Mutating an antibody Fv against a pyridoxamine 5'-phosphate oxidase-related protein

The site on this target, a pyridoxamine 5'-phosphate oxidase-related FMN-binding protein from Aquificota, posed a problem of mixed chemistry. Lysines and aspartates lay among leucine, methionine and proline side chains, so a binder had to cover nonpolar surface while accommodating charges of both signs.

Target sequence: MLNKNLMKLLNDLTPAVFATVDGDKPYLAFVSWLIAKDQNTLRVALSKNSKSVENVKNNPNVAISVFGPEIAATIYGKAEIIKNSIEDIPFGVSVLEVKVENVVDNLFPGATVKGTIPFEHTGNVQKALELDDKVLKALRS

Starting Fv: VH: EVQLVESGGGLVQPGGSLRLSCAASGFSISIYKIHWVRQAPGKGLEWVGLINLQNGRRIYDPKFQDRATISADNSKNTAYLQMNSLRAEDTAVYYCARDNVDPIDYWGQGTLVTVSS VL: DIQMTQSPSSLSASVGDRVTITCRASRDIGEFLNWYQQKPGKAPKVLIYYAEILHEGVPSRFSGSGSGTDYTLTISSLQPEDFATYYCLQDFRNPFTFGQGTKVEIK

All structures and effects on binding described here came from computational prediction, not from experiment. Numbering is sequential along each chain, and antibody residues are marked heavy or light.

At the start, light E52 formed a salt bridge with target K4, heavy D102 with target K8, and heavy R57 with target D12 and D133. Heavy V101 rested against target K8, L9, P69 and I71.

1. Light E52D/F96W had a positive predicted effect and became the parent sequence. The shorter acid in CDR-L2 kept the salt bridge to target K4, while light position 96 in CDR-L3 made no lasting target contact with either ring. The contacts did not explain the gain.

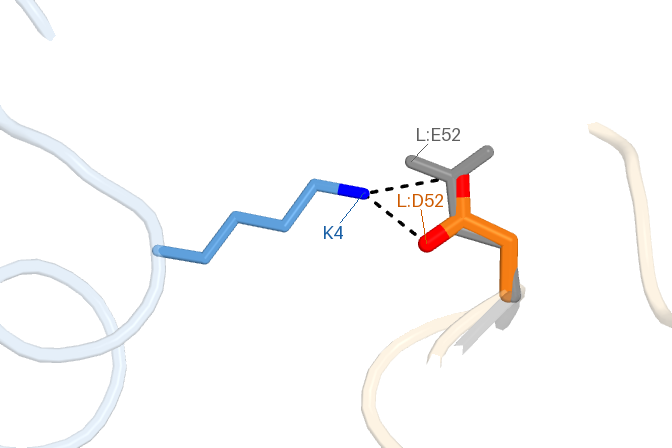
Light E52D beside target K4, with the old side chain gray, the new one orange and the target blue. The close-ups each come from a single predicted structure, whose polar contacts are dashed; the discussion ignores those that don't recur across predictions.

2. Light Y49L/D52L was expected to be a much weaker binder. In the parent sequence, framework residue light Y49 lay against target K8 and light D52 paired with target K4. The mutant could not be placed reliably, so the cost of losing the ring or the charge could only be inferred.

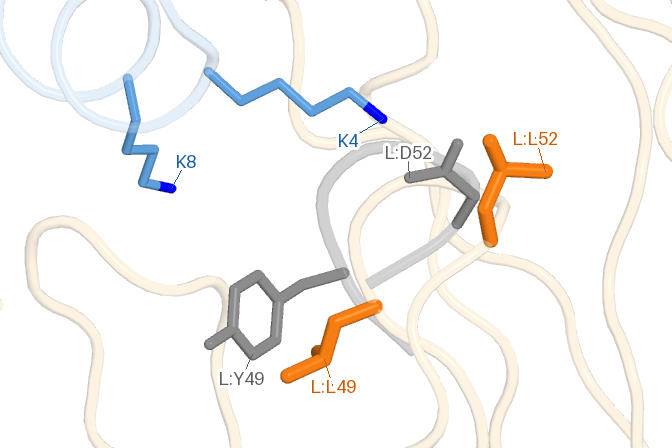
Light Y49L/D52L with target K4 and K8.

3. For heavy R57Y/light R93K, the predicted effect was strongly negative. Heavy R57 in CDR-H2 had paired with two target aspartates, while light R93 in CDR-L3 had hydrogen-bonded to target N11 and lain against the like-charged target R140. No dependable binding geometry emerged. Tyrosine's inability to form salt bridges was one plausible cause.

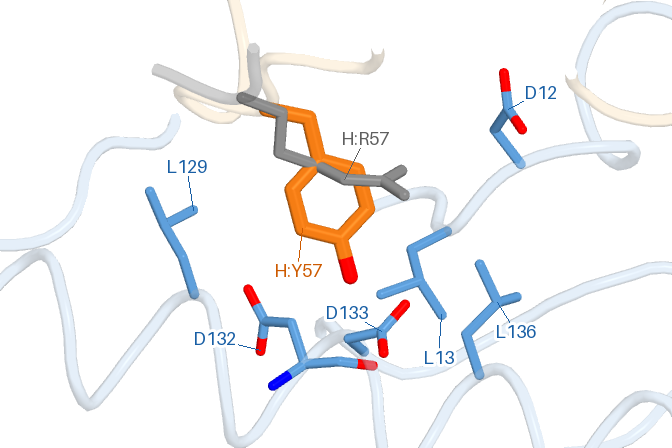
Heavy R57Y among target D12, L129, D132 and D133.

4. Heavy R57L/light D91T had a large negative predicted effect. The leucine leaned on target L129 but gave up the salt bridges to target D12 and D133. Light T91 kept a backbone hydrogen bond to target N11, and heavy D102 traded its salt bridge with target K8 for a backbone hydrogen bond. New packing, including heavy N55 on target F119, apparently did not make up for the lost charge pairs.

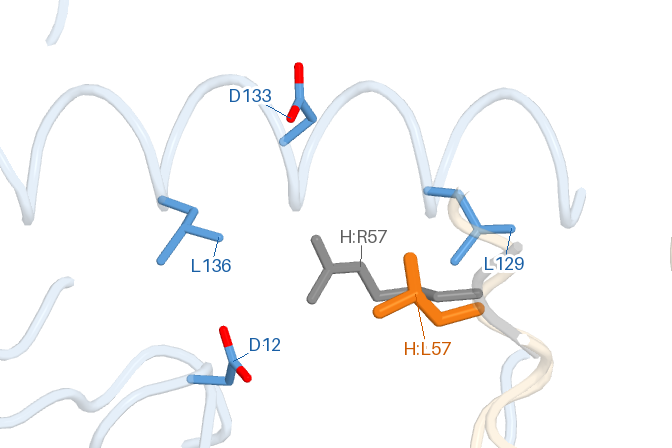
Heavy R57L with target D12, L129, D133 and L136.

5. A much weaker binder was expected from light F32L/I53T. In CDR-L1, the side chain shifted from target M7 and N11 to K4, M7 and K8, while light T53 lost contact with target K4. Heavy D99 replaced heavy D102 as the charge partner of target K8, which also lost light Y49. The rearrangement could not be assigned to either mutation alone.

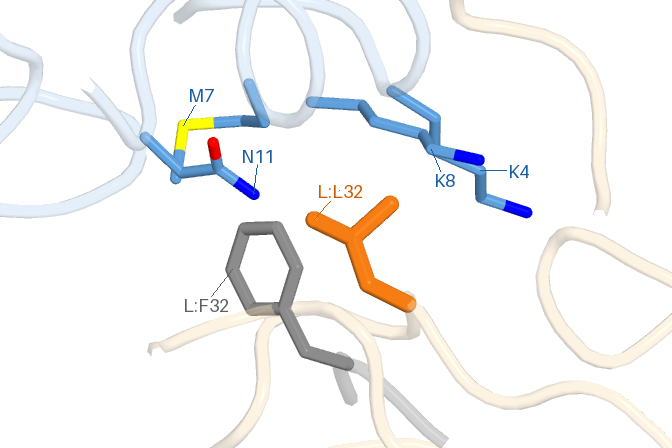
Light F32L near target K4, M7, K8 and N11.

6. The predicted effect of heavy G56D/R57E was strongly negative. Heavy D56 only grazed target V125 and L129, and heavy E57 held no stable contact where arginine had made salt bridges. Two added acids near target D12 and D133 probably replaced attraction with repulsion.

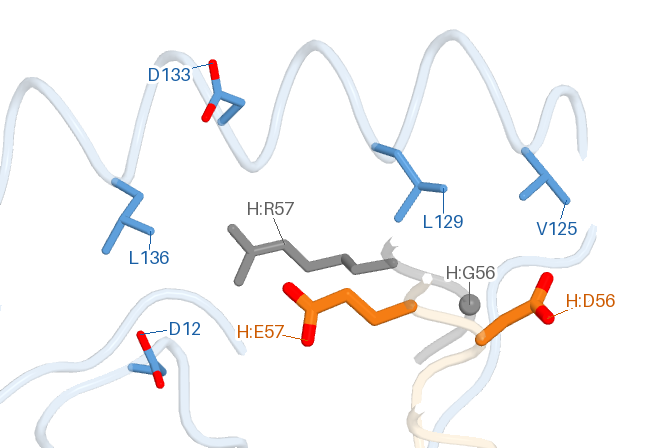
Heavy G56D/R57E with target D12, V125, L129 and D133.

7. Heavy D102Y/P103V, in CDR-H3, was expected to be a stronger binder and was carried forward as the parent sequence. The tyrosine gave up the salt bridge to target K8 but packed against target N5, P69 and I71. It also made a backbone hydrogen bond with target K8 and a hydrogen bond to the backbone of target P69. Target K8 lost its packing with heavy V101 and light Y49 but gained a salt bridge with light D91. Heavy position 103 had no lasting contact before or after. Covering more surface while keeping the lysine paired was the likely benefit, though removing proline may also have altered the loop.

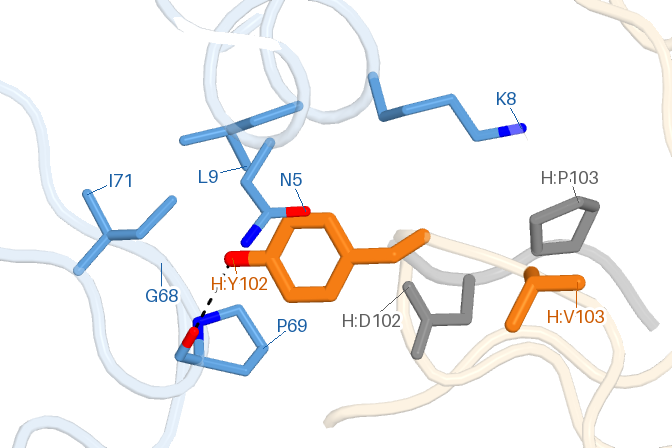
Heavy D102Y/P103V with target N5, K8, P69 and I71.

8. Heavy Y102I/light F32I had a negative predicted effect. Heavy I102 packed against target K8, L9 and P69, but lacked tyrosine's contacts with target N5 and I71 and its hydrogen bond to P69. Light I32 no longer reached target M7. The smaller side chains seemed to cover this surface less well than the rings.

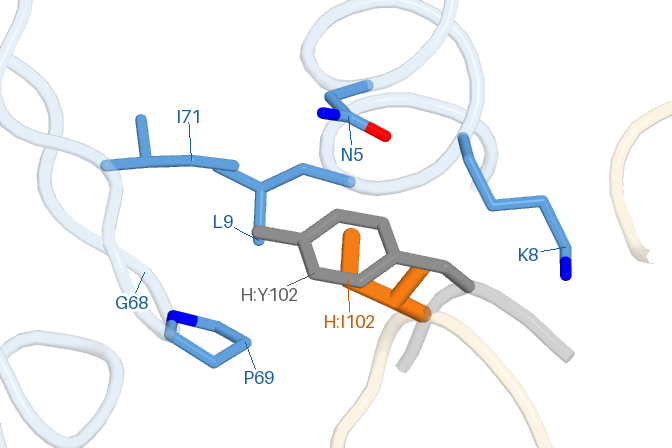
Heavy Y102I among target N5, K8, L9, P69 and I71.

9. Light F32L/F92L was expected to be a weaker binder. Light L32 held target K8 and N11 but lost M7, while light L92 kept the backbone hydrogen bond to target N11. The lost methionine contact was the likelier cause, and new bonds to target K4 from light E31 and Y50 evidently did not offset it.

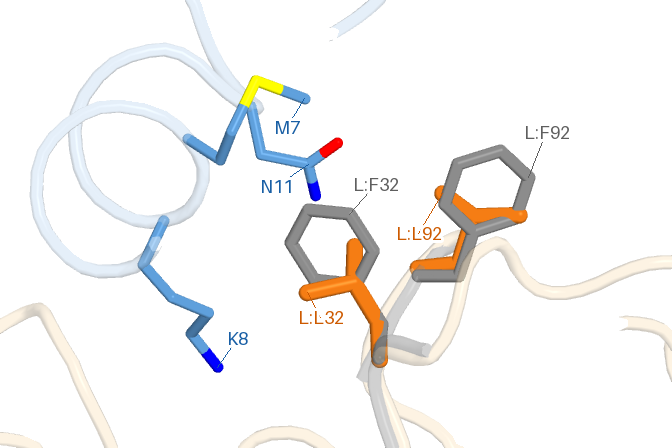
Light F32L/F92L beside target M7, K8 and N11.

10. With light Y50W/D91G, the predicted effect was strongly negative. Light Y50 in CDR-L2 had spanned target K4, M7 and K8, and light D91 had paired with that last lysine. The mutant's position on the target was uncertain. Loss of the acid, a more flexible loop or crowding by tryptophan could each have contributed.

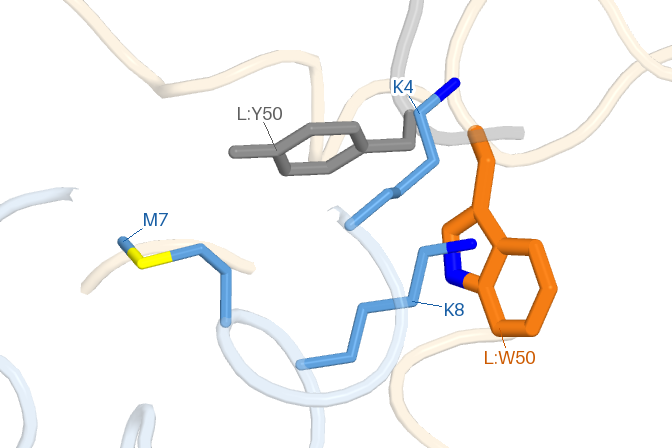
Light Y50W with target K4, M7 and K8.

11. Heavy N55T/light Y50F was predicted to be roughly neutral, and the parent sequence was kept. Heavy position 55 stayed at the fringe, near target F119 and L129. Light F50 covered target K4, M7 and K8 as tyrosine had, suggesting that the hydroxyl was dispensable.

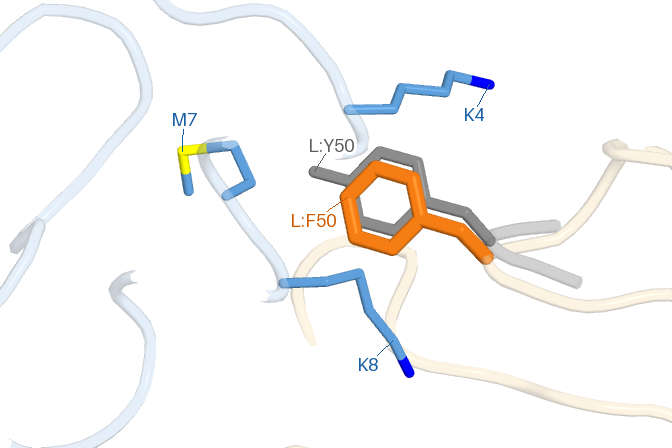
Light Y50F beside target K4, M7 and K8.

12. Heavy Y102F/light D91Y was expected to be a far weaker binder. The mutations removed a hydroxyl that may have supplied the hydrogen bond to target P69, and put a bulky ring in place of the acid paired with target K8. No trustworthy complex was obtained, so the two effects could not be separated.

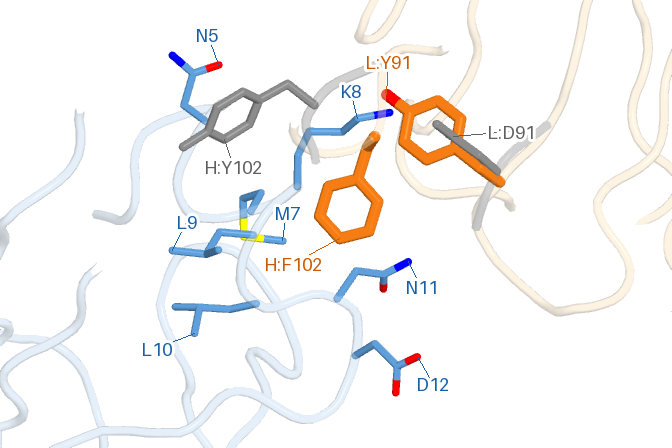
Heavy Y102F/light D91Y laid onto the parent's pose, with target N5, K8, N11 and D12.

13. Heavy V103R/light F92L left predicted binding about unchanged and was not adopted. Heavy position 103 still made no stable contact, and light L92 retained the backbone hydrogen bond to target N11, which needs no particular side chain. This tolerance pointed to light F32L as the costlier mutation in mutant 9.

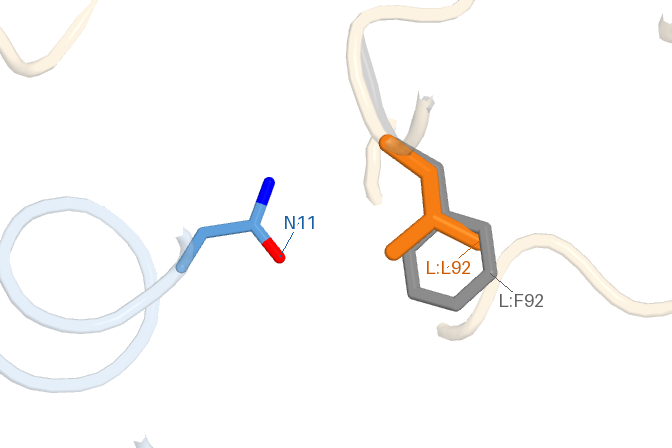
Light F92L with target N11.

14. A negative effect was predicted for heavy Y102Q/light I53Y. Glutamine kept only the backbone hydrogen bond to target K8, losing the contacts with target N5, P69 and I71. Light Y53 merely brushed target N5, whereas isoleucine had rested on target K4. A flexible polar side chain was probably a poor substitute for the heavy-chain ring.

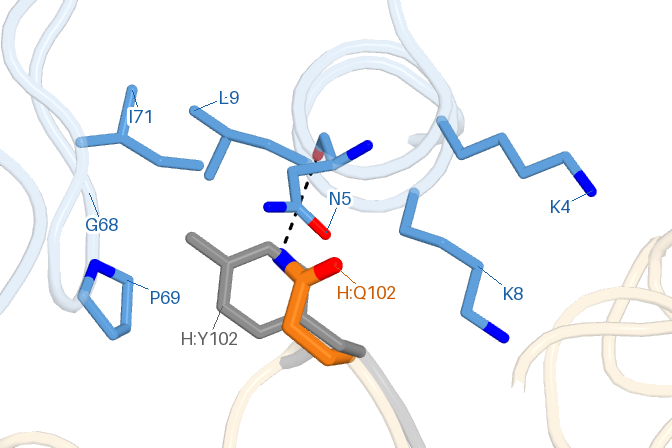
Heavy Y102Q near target N5, K8, P69 and I71.

15. Light I53S/F92Y was expected to bind about as well as the parent sequence, which was retained. Serine kept only a glancing contact with target K4, and light Y92 preserved the backbone hydrogen bond to target N11. Packing by light I53 therefore appeared to matter little.

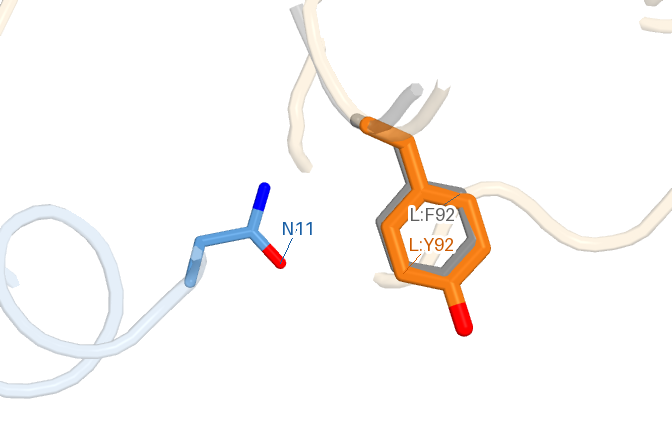
Light F92Y beside target N11.

16. The predicted effect of light F32R/R93A was negative. Light R32 exchanged packing on target M7, K8 and N11 for a hydrogen bond to N11. Light A93 removed the like charge near target R140, but also the packing there and a hydrogen bond to target N11, and light F92 lost its own bond to that asparagine. New polar contacts with target K4, N5 and D12 apparently did not compensate.

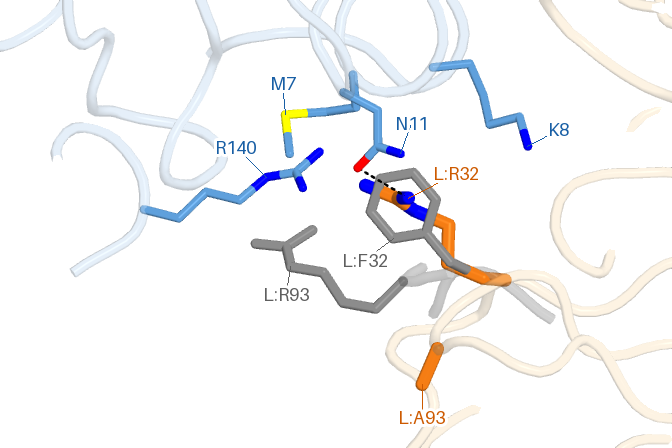
Light F32R/R93A with target M7, K8, N11 and R140.

17. Heavy Q54K/light F92A was expected to be a much weaker binder. Heavy Q54 in CDR-H2 had packed on target T116 and hydrogen-bonded to both its backbone and side chain, whereas lysine only skimmed target T116, F119 and E120. Light A92 kept its backbone bond to target N11, and salt bridges appeared from heavy K33 to target D12 and light E31 to target K4. Losing an amide that both donates and accepts hydrogen bonds was the likelier cause, although the alanine was not tested alone.

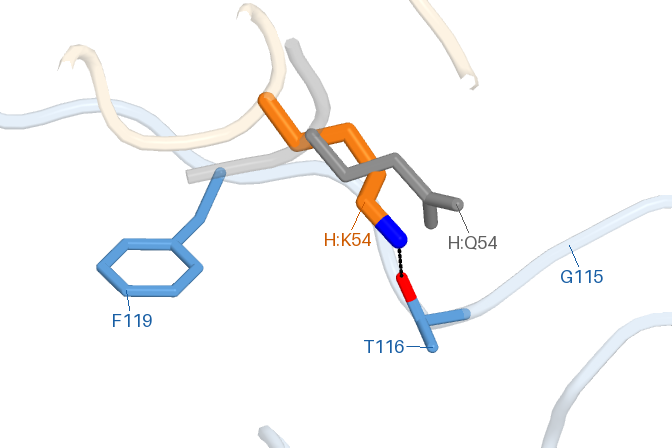
Heavy Q54K with target G115, T116 and F119.

Mutant 7 was the best design overall. It carried light E52D/F96W and heavy D102Y/P103V, had a confidently modelled interface, and was expected to be a much stronger binder than the starting Fv.

Final Fv: VH: EVQLVESGGGLVQPGGSLRLSCAASGFSISIYKIHWVRQAPGKGLEWVGLINLQNGRRIYDPKFQDRATISADNSKNTAYLQMNSLRAEDTAVYYCARDNVYVIDYWGQGTLVTVSS VL: DIQMTQSPSSLSASVGDRVTITCRASRDIGEFLNWYQQKPGKAPKVLIYYADILHEGVPSRFSGSGSGTDYTLTISSLQPEDFATYYCLQDFRNPWTFGQGTKVEIK

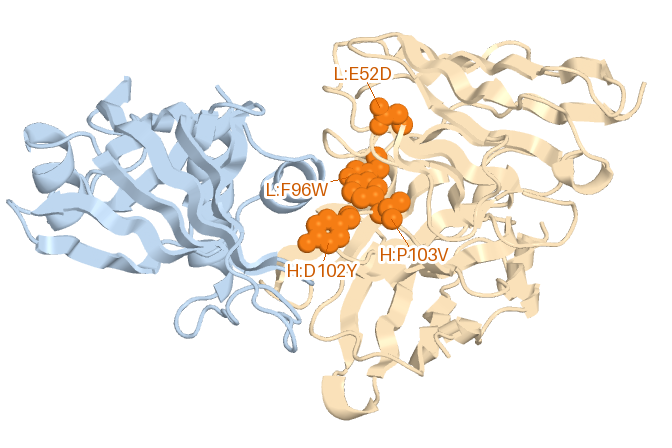
The whole final complex, with the target pale blue, the binder pale orange and side chains that differ from the start as orange spheres.

Because mutations came in pairs, the preferences at single positions remained inferences. The predictions favored aromatic coverage: tyrosine at heavy 102 over target N5, P69 and I71, beside the nonpolar heavy V101, with phenylalanine at light 32 and tyrosine or phenylalanine at light 50 around target M7 and K8. They also favored matched polar partners, namely aspartates at light 52 and 91 for target K4 and K8, arginine at heavy 57 for target D133, and glutamine at heavy 54 for target T116. Heavy 55 and 103 and light 53 and 92 tolerated some substitution. The predictions argued against neutral or acidic residues at heavy 57, lysine at heavy 54, removal of the acids at light 52 and 91, and aliphatic or flexible polar replacements for the rings at heavy 102 and light 32.